# Fitting a nanobody to the helical face of an ABM domain

The surface this nanobody covered was mostly helix, with a few neighboring strand residues, and it mixed aromatic and aliphatic side chains with polar ones. It belonged to an ABM domain-containing protein from Bacillales. All structures and changes in binding described here came from a prediction model, and none was measured at the bench.

Target sequence: MSSYVFMALYRPKEGKAEELKRVLEDHVPRLREEGLITSRDTLKLQAADGTLIEIAEWKSKEAMEKAHVTPSIQEIWDRISELAELTNLSSLEEADAMFPNFKPF

Starting nanobody: EVQLLESGGGLVQPGGSLRLSCAASGRTVTIAAMGWFRQAPGKGREFVATILWEFGITYYGDSVKGRFTISRDNSKNTAYLQMNSLRAEDTAVYYCAAGTNYMRLPYVAENYDYWGQGTQVTVSS

Backbone model:
Amino acid sequence: MSSYVFMALYRPKEGKAEELKRVLEDHVPRLREEGLITSRDTLKLQAADGTLIEIAEWKSKEAMEKAHVTPSIQEIWDRISELAELTNLSSLEEADAMFPNFKPF
Amino acid sequence: EVQLLESGGGLVQPGGSLRLSCAASGRTVTIAAMGWFRQAPGKGREFVATILWEFGITYYGDSVKGRFTISRDNSKNTAYLQMNSLRAEDTAVYYCAAGTNYMRLPYVAENYDYWGQGTQVTVSS
């Protein structure tokens, strides 16, 4: 029943940042098409070290579970995994800033 | 680096229960999933269960769903597999596994980066 806003952090592998951005152009639209995220506006941010960040809202915990077993999502997640390492918020220098700034992508 | 310390196996009668434990050495924020695979004699490795660490979302293989429960204790970096209503078919070596990428499919062994040595579970009357 409860929705969850998530923050996904992708550190592009060497030389893969532009390809990763192109793949991510399809990620939120695919999640929305599959009915897994709410209609809340999403954000795409780039940290100073080049880490790419997506912020969106799962409709529910069940939607998060369903994403893993949805073939069209699996395809994109496999591609992201080839191009990036997943990381956490604490890996960013922005995590220590009072007014963190990010560029859109 | 992560090392996985397994315990809890043994011999049990059909209908019995066992609890497996898998402790990750040290503290690490890179573990995204922990779970178990098993391998029976003469068979390939079979997915048993996985828990996504931060979310607590669980996945189970069809053959164990409803009988096994995976859980975690974050303070001990330890996952637990409670195995109830055990059957002869559950006899296998159980391998703990840990992965660092939550986007990877939980039932594919190649998606796990760290593996324990394996724990024998034998169910016989």

Residues are numbered sequentially along each chain, without an antibody numbering scheme. At the start, the nanobody's CDR2 loop lay against the target's Lys61, Met64, Glu65 and His68, while CDR3 reached His68, Tyr10, Gln74, Trp77, Ile80, Ser81 and Leu86. Each candidate carried mutations in the nanobody and was compared with its parent, the best design up to that point.

## CDR2 and the hydrophobic patch around Trp77

The first candidate was G56S/M103V. Gly56 in CDR2 had no steady target contact, whereas Met103 in CDR3 rested on a patch formed by the target's Tyr10, Trp77, Ile80 and Leu86. Predicted binding was sharply reduced, and the model could not place the nanobody reliably. Valine may have been too short for the patch, though replacing a flexible glycine could also have strained CDR2.

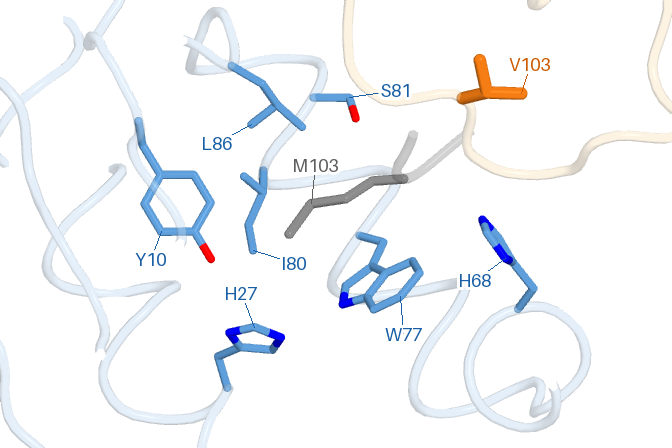
M103V laid onto the parent's pose, with the old side chain gray, the new one orange and target residues, including Tyr10, Trp77, Ile80 and Leu86, blue. Each close-up shows one of several predicted models, with close polar atoms joined by dashes; the text follows the consensus of the predictions, so the two can differ.

F55E/M103L changed the same methionine along with Phe55, which lay against the target's Met64. This pair also greatly reduced predicted binding. No trustworthy pose emerged, and either a charge beside greasy Met64 or leucine's branched shape could have been responsible.

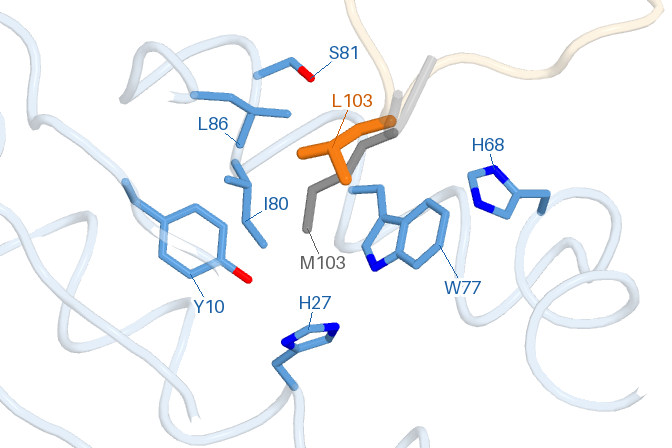
M103L near the target's Tyr10, Trp77, Ile80 and Leu86.

## The helix bearing Gln74

In L105R/Y112F, both mutations fell in CDR3. Leu105 had leaned on the target's Gln74, and Tyr112 had no lasting contact. Predicted binding improved, making this the new parent. Arg105 stayed against Gln74 and added a salt bridge to the target's Asp78, while the nanobody's Arg104 stopped packing on Ser81. Phe112 made no steady contact either, so the charge pair was the likelier explanation, although this candidate could not separate the two mutations.

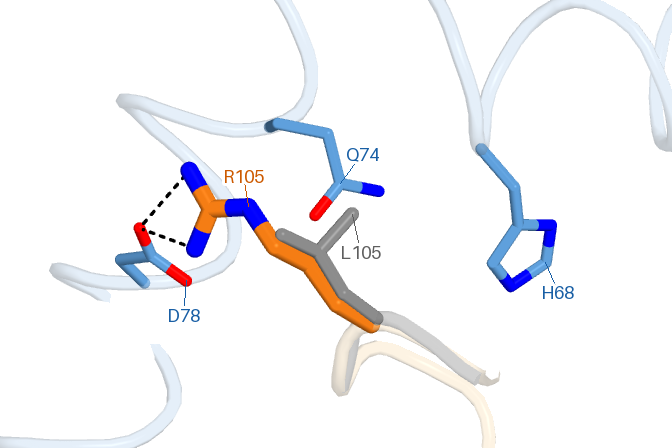
L105R with the target's His68, Gln74 and Asp78.

## The CDR1 and CDR2 side of the interface

Next came V29S/F55M. Val29 in CDR1 had no regular partner. In this parent, Phe55 touched the target's Tyr4 and Met64 and made a backbone hydrogen bond to Lys61. The result was improved predicted binding, and both mutations were carried forward. Met55 kept those contacts and also packed against Lys61. Ser29 only grazed the target's Asn88, which lost its hydrogen bond with the nanobody's Thr30. A flexible methionine may have fitted more closely than a rigid ring, but neither mutation was tested alone.

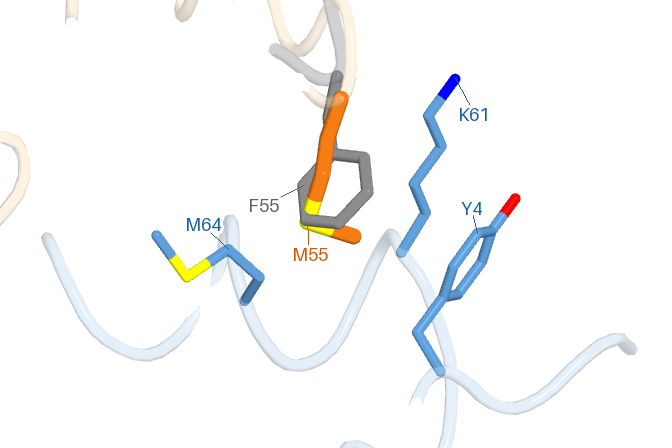
F55M among the target's Tyr4, Lys61 and Met64.

## CDR3 along Gln74, Trp77 and Asp78

M103L/R105L put leucines in place of Met103, on the hydrophobic patch, and Arg105, which met the target's Gln74 and Asp78. Predicted binding was reduced. Leu103 held Trp77, Ile80 and Leu86 but missed Tyr10, and Leu105 kept Gln74 without the salt bridge. The nanobody's Tyr59 also lost a hydrogen bond to the backbone of the target's Glu65. Any of these losses could have contributed.

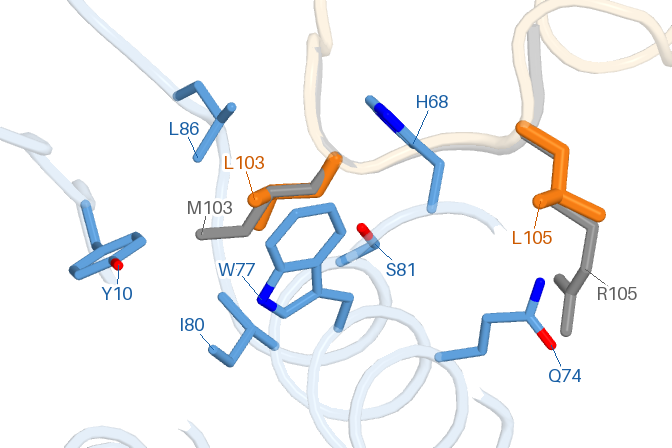
M103L and R105L with the target's Tyr10, Gln74, Trp77, Ile80 and Leu86.

R104L/R105Q replaced two adjacent arginines: Arg104, which merely brushed the target's His68 and Ser81, and Arg105, the partner of Gln74 and Asp78. A large reduction in predicted binding followed, with no dependable pose. Neutral glutamine cannot form a salt bridge, but the share owed to Leu104 remained unknown.

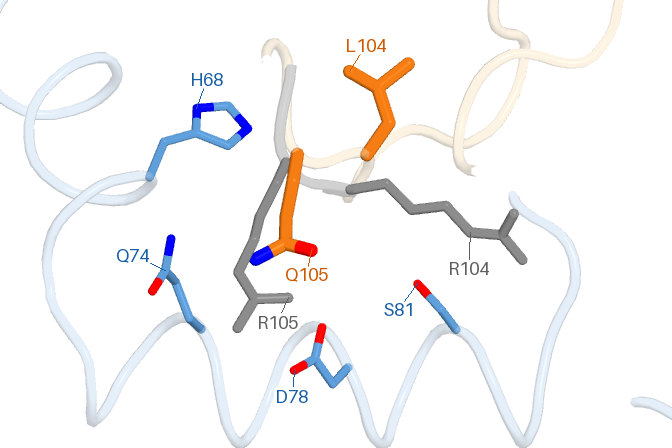
R104L and R105Q laid onto the parent's pose, near the target's His68, Gln74, Asp78 and Ser81.

R104N/R105S exchanged the same arginines for small polar residues. Predicted binding was reduced, though less severely. Asn104 made a backbone hydrogen bond to the target's His68, while Ser105 scarcely reached His68 and Gln74. The new bond apparently did not offset losing the Asp78 salt bridge and the link from the nanobody's Tyr59 to the Glu65 backbone.

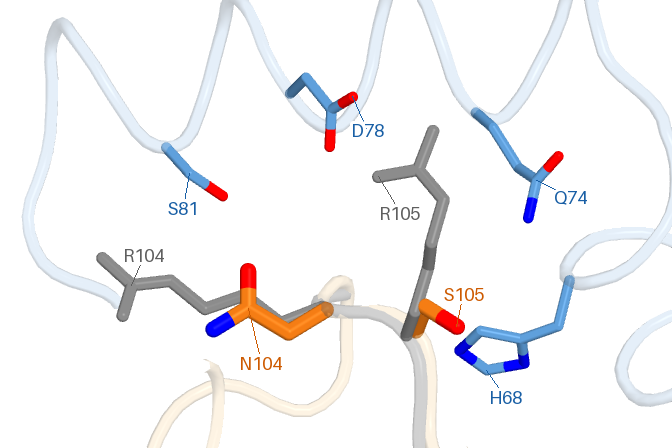
R104N and R105S beside the target's His68, Gln74, Asp78 and Ser81.

## The Tyr10 and Trp77 patch and its CDR2 flank

M103Y changed only the methionine lying on the target's Tyr10, Trp77, Ile80 and Leu86. It improved predicted binding and became the parent. Tyr103 covered the same residues and added a hydrogen bond to Tyr10. Elsewhere, the nanobody's Tyr107 gained a hydrogen bond to Gln74, and its Tyr102 came off Leu86. Tyrosine probably suited the patch because it offered a broad ring for the hydrophobic surface and a hydroxyl for the polar tip of Tyr10.

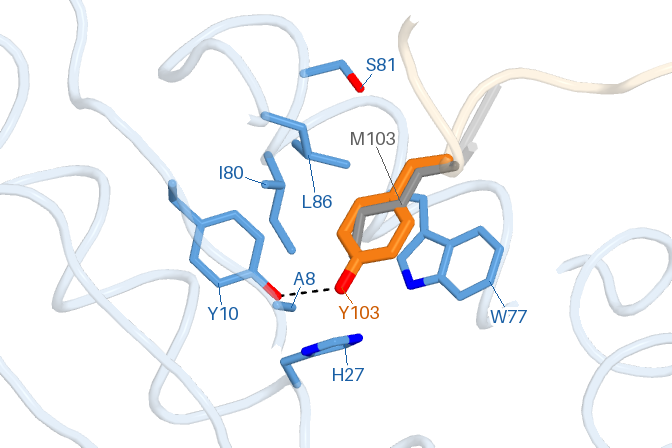
M103Y with the target's Ala8, Tyr10, His27, Trp77, Ile80 and Leu86.

M55E/Y103L altered that tyrosine together with Met55, which sat against the target's Tyr4, Lys61 and Met64. Predicted binding was strongly reduced. Glu55 retained the backbone hydrogen bond to Lys61 but no longer packed on it, and Leu103 lost Tyr10 altogether. With both loops giving up contacts, the cost could not be assigned to either.

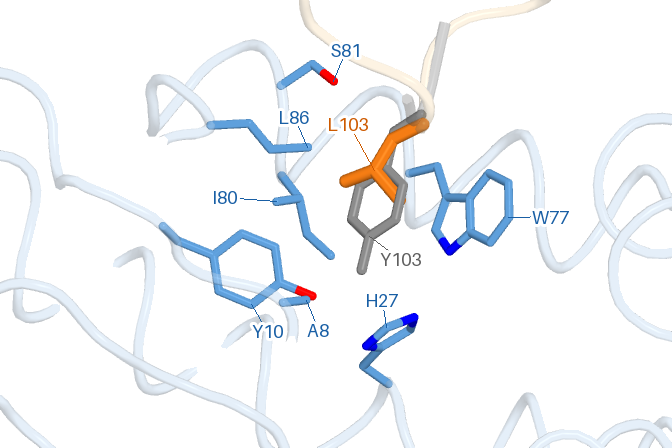
Y103L near the target's Tyr10, Trp77, Ile80 and Leu86.

Y103T, on its own, put threonine in place of the ring that covered the patch and bonded to the target's Tyr10. The reduction in predicted binding was large, and the model found no convincing pose. Threonine has a hydroxyl too, but its short, branched side chain presumably could neither reach Tyr10 nor cover the patch.

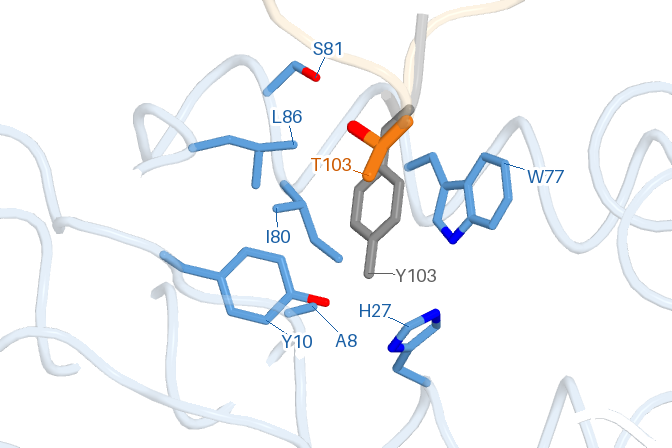
Y103T with the target's Tyr10, Trp77, Ile80 and Leu86.

I57F enlarged the CDR2 residue resting on the target's Met64 and Glu65. This reduced predicted binding. Phe57 extended to Lys61, and the nanobody's Arg104 settled onto Ser81, but Met55 lost its backbone hydrogen bond to Lys61 and Tyr59 lost its hold on Glu65. The bulkier ring seemed to gain contact at the expense of its neighbors.

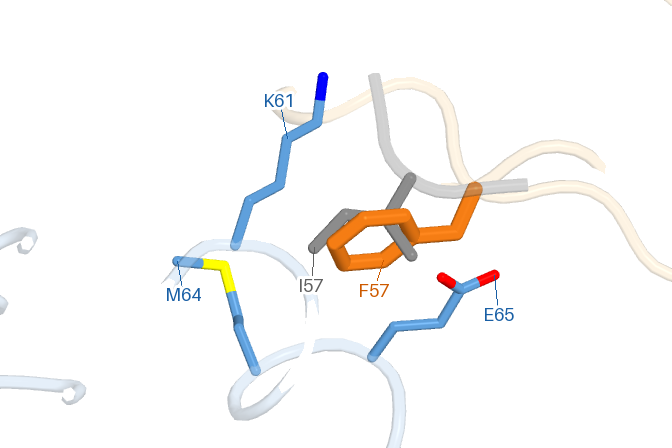
I57F against the target's Lys61, Met64 and Glu65.

## The edge near Asn88 and Ser81

S29D placed an acid in CDR1, where Ser29 had only skimmed the target's Asn88. Predicted binding was essentially unchanged, so the parent kept its serine. Asp29 hydrogen-bonded to Asn88 through both backbone and side chain. Such bonds at an exposed edge may do little more than replace bonds to water.

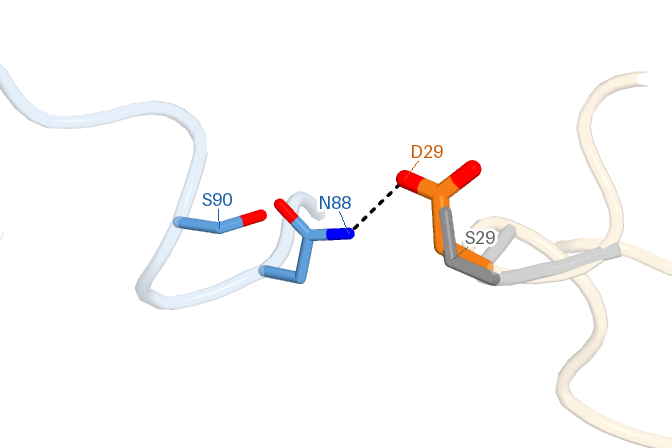
S29D beside the target's Asn88 and Ser90.

N101L/R104Y changed Asn101, hydrogen-bonded to the target's Ser81, and Arg104, in faint contact with His68, Asp78 and Ser81. Predicted binding was heavily reduced. The nanobody shifted, bringing Leu101 to the target's Tyr4 and Trp58, and Tyr104 to Trp77 and Leu86. The nanobody's Ser29 found Lys61 and its Leu52 and Trp53 found Glu65, but Met55 lost its grip on Tyr4, Lys61 and Met64. The added hydrophobic groups may have drawn CDR3 into a poorer arrangement.

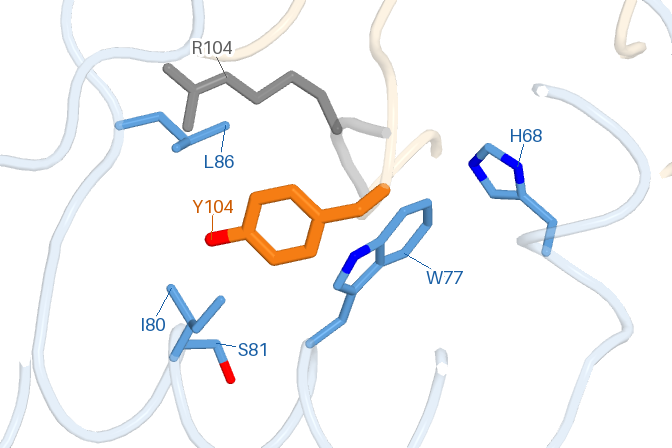
R104Y, with the parent laid onto the new pose, near the target's His68, Trp77, Ile80, Ser81 and Leu86.

## Charges near Asp78 and Met64

R105L alone restored the original leucine where arginine had touched the target's Gln74 and paired with Asp78. Predicted binding was reduced. Leu105 still lay on Gln74, but the salt bridge disappeared, as did the bond from the nanobody's Tyr107 to Gln74. This isolated the contribution of Arg105 and supported the idea that a long, positive side chain suited this spot.

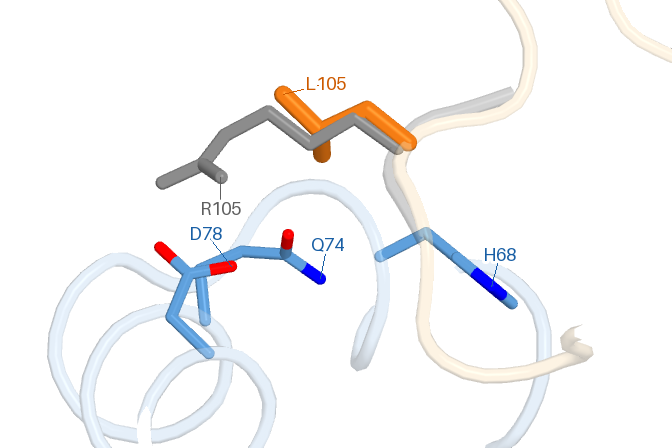
R105L with the target's His68, Gln74 and Asp78.

M55E/R105L combined that reversion with a glutamate in place of Met55, the partner of the target's Tyr4, Lys61 and Met64. Here predicted binding was greatly reduced. Glu55 kept Met64 and the backbone hydrogen bond but stopped packing on Tyr4 and Lys61. The salt bridge was again absent, and so was the bond from the nanobody's Tyr59 to Glu65. Since the drop exceeded that of R105L alone, glutamate likely carried its own cost, despite the nearby lysine.

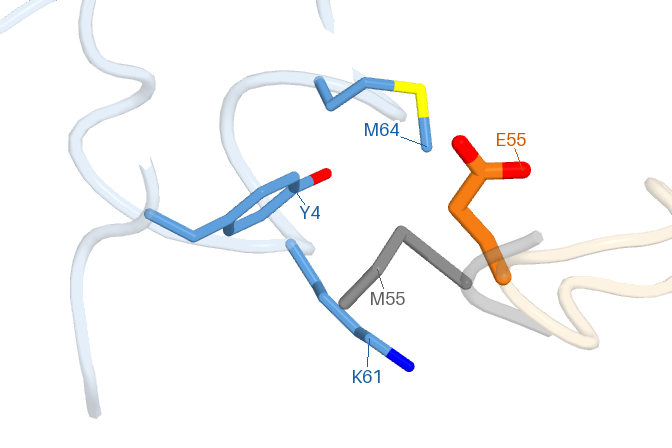
M55E among the target's Tyr4, Lys61 and Met64.

## CDR3 and the surroundings of His68

V108T swapped a CDR3 valine with no steady target contact for a polar residue of similar shape. Predicted binding stayed about level, and the mutation was not kept. Thr108 also remained clear of the target, which probably explained the indifference.

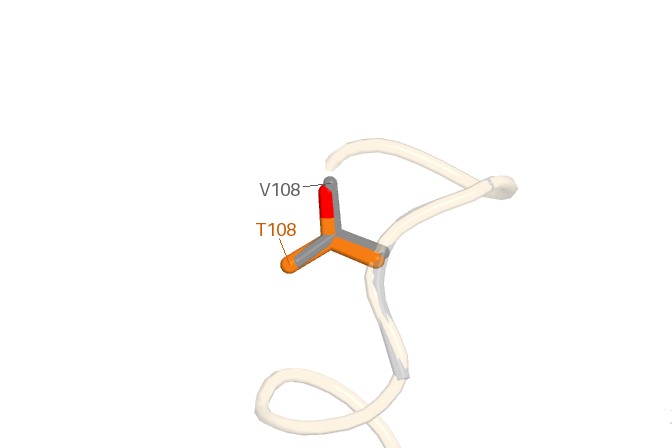
V108T, with no target residue close enough to be drawn.

P106S replaced the proline that pressed against the target's His68. The candidate showed reduced predicted binding. Ser106 hardly touched the histidine, and the nanobody's Tyr59 lost its hydrogen bond to it. Proline may have supplied both a packing surface and a stiff backbone that held the loop in place.

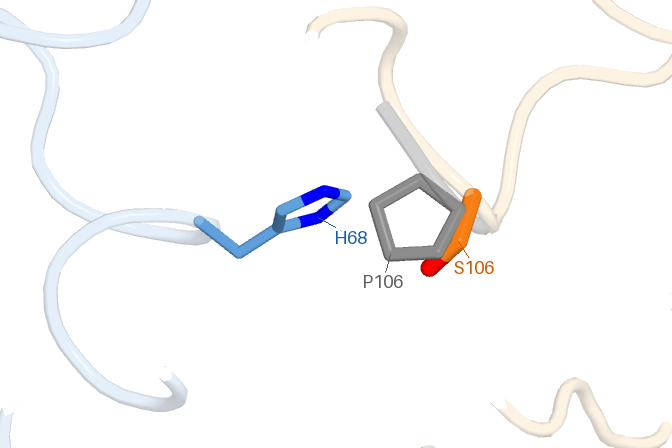
P106S beside the target's His68.

N101Q/R104T lengthened the residue bonded to the target's Ser81 and shortened the arginine that glanced off His68, Asp78 and Ser81. Predicted binding was reduced by a wide margin, and no reliable pose was found. The parent's contacts did not readily explain so large an effect, though either residue might have helped shape CDR3.

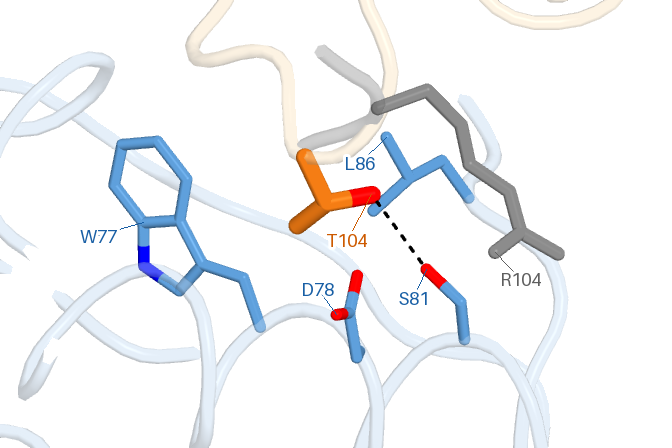
R104T near the target's Trp77, Asp78, Ser81 and Leu86.

L52R/Y103H changed Leu52 in CDR2, which lightly touched the target's His68, and Tyr103 on the hydrophobic patch. The pair reduced predicted binding steeply. Arg52 packed on His68 and hydrogen-bonded to it, and the nanobody's Ser29 bonded to Asn88. However, His103 lost Ile80 and the hydrogen bond to Tyr10, while the nanobody's Ile57 left Met64 and its Tyr59 left Glu65. The smaller ring, crowding by arginine or both could have been at fault.

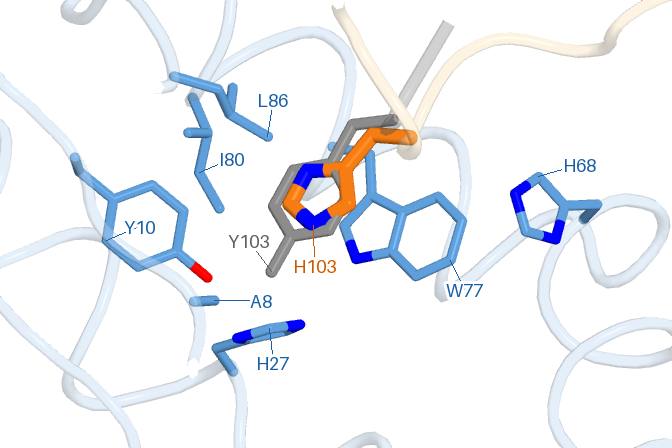
Y103H with the target's Tyr10, Trp77, Ile80 and Leu86.

## The whole interface

The best design was the M103Y candidate, which carried V29S/F55M/M103Y/L105R/Y112F relative to the start. Its predicted binding was greatly improved over the starting nanobody, and its interface was modelled with confidence.

Final nanobody: EVQLLESGGGLVQPGGSLRLSCAASGRTSTIAAMGWFRQAPGKGREFVATILWEMGITYYGDSVKGRFTISRDNSKNTAYLQMNSLRAEDTAVYYCAAGTNYYRRPYVAENFDYWGQGTQVTVSS

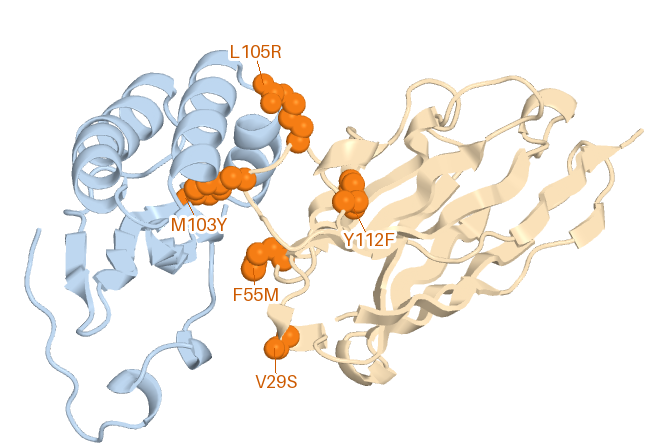
The final complex, with the target pale blue, the nanobody pale orange and side chains that differ from the start shown as orange spheres.

The predictions favored two features of CDR3 most clearly. One was tyrosine at 103, covering the target's Trp77, Ile80 and Leu86 while hydrogen-bonding to Tyr10. The other was arginine at 105, lying along Gln74 and pairing with Asp78. Around them, the nanobody's Pro106, Tyr102 and Tyr59 met His68, its Tyr107 bonded to Gln74 and its Asn101 bonded to Ser81. In CDR2, the model favored an uncharged, hydrophobic residue such as methionine at 55, against Tyr4, Lys61 and Met64, and isoleucine over phenylalanine at 57.

The predictions argued against threonine at 103, loss of the positive charge at 105, glutamate at 55 and serine at 106. Other replacements for Tyr103 and all changes to Asn101 and Arg104 also fared poorly, though only ever in pairs of mutations. Nanobody positions 29 and 108 tolerated the single changes tried. Overall, the model favored side chains that added a contact while leaving their neighbors' hold on the target largely intact.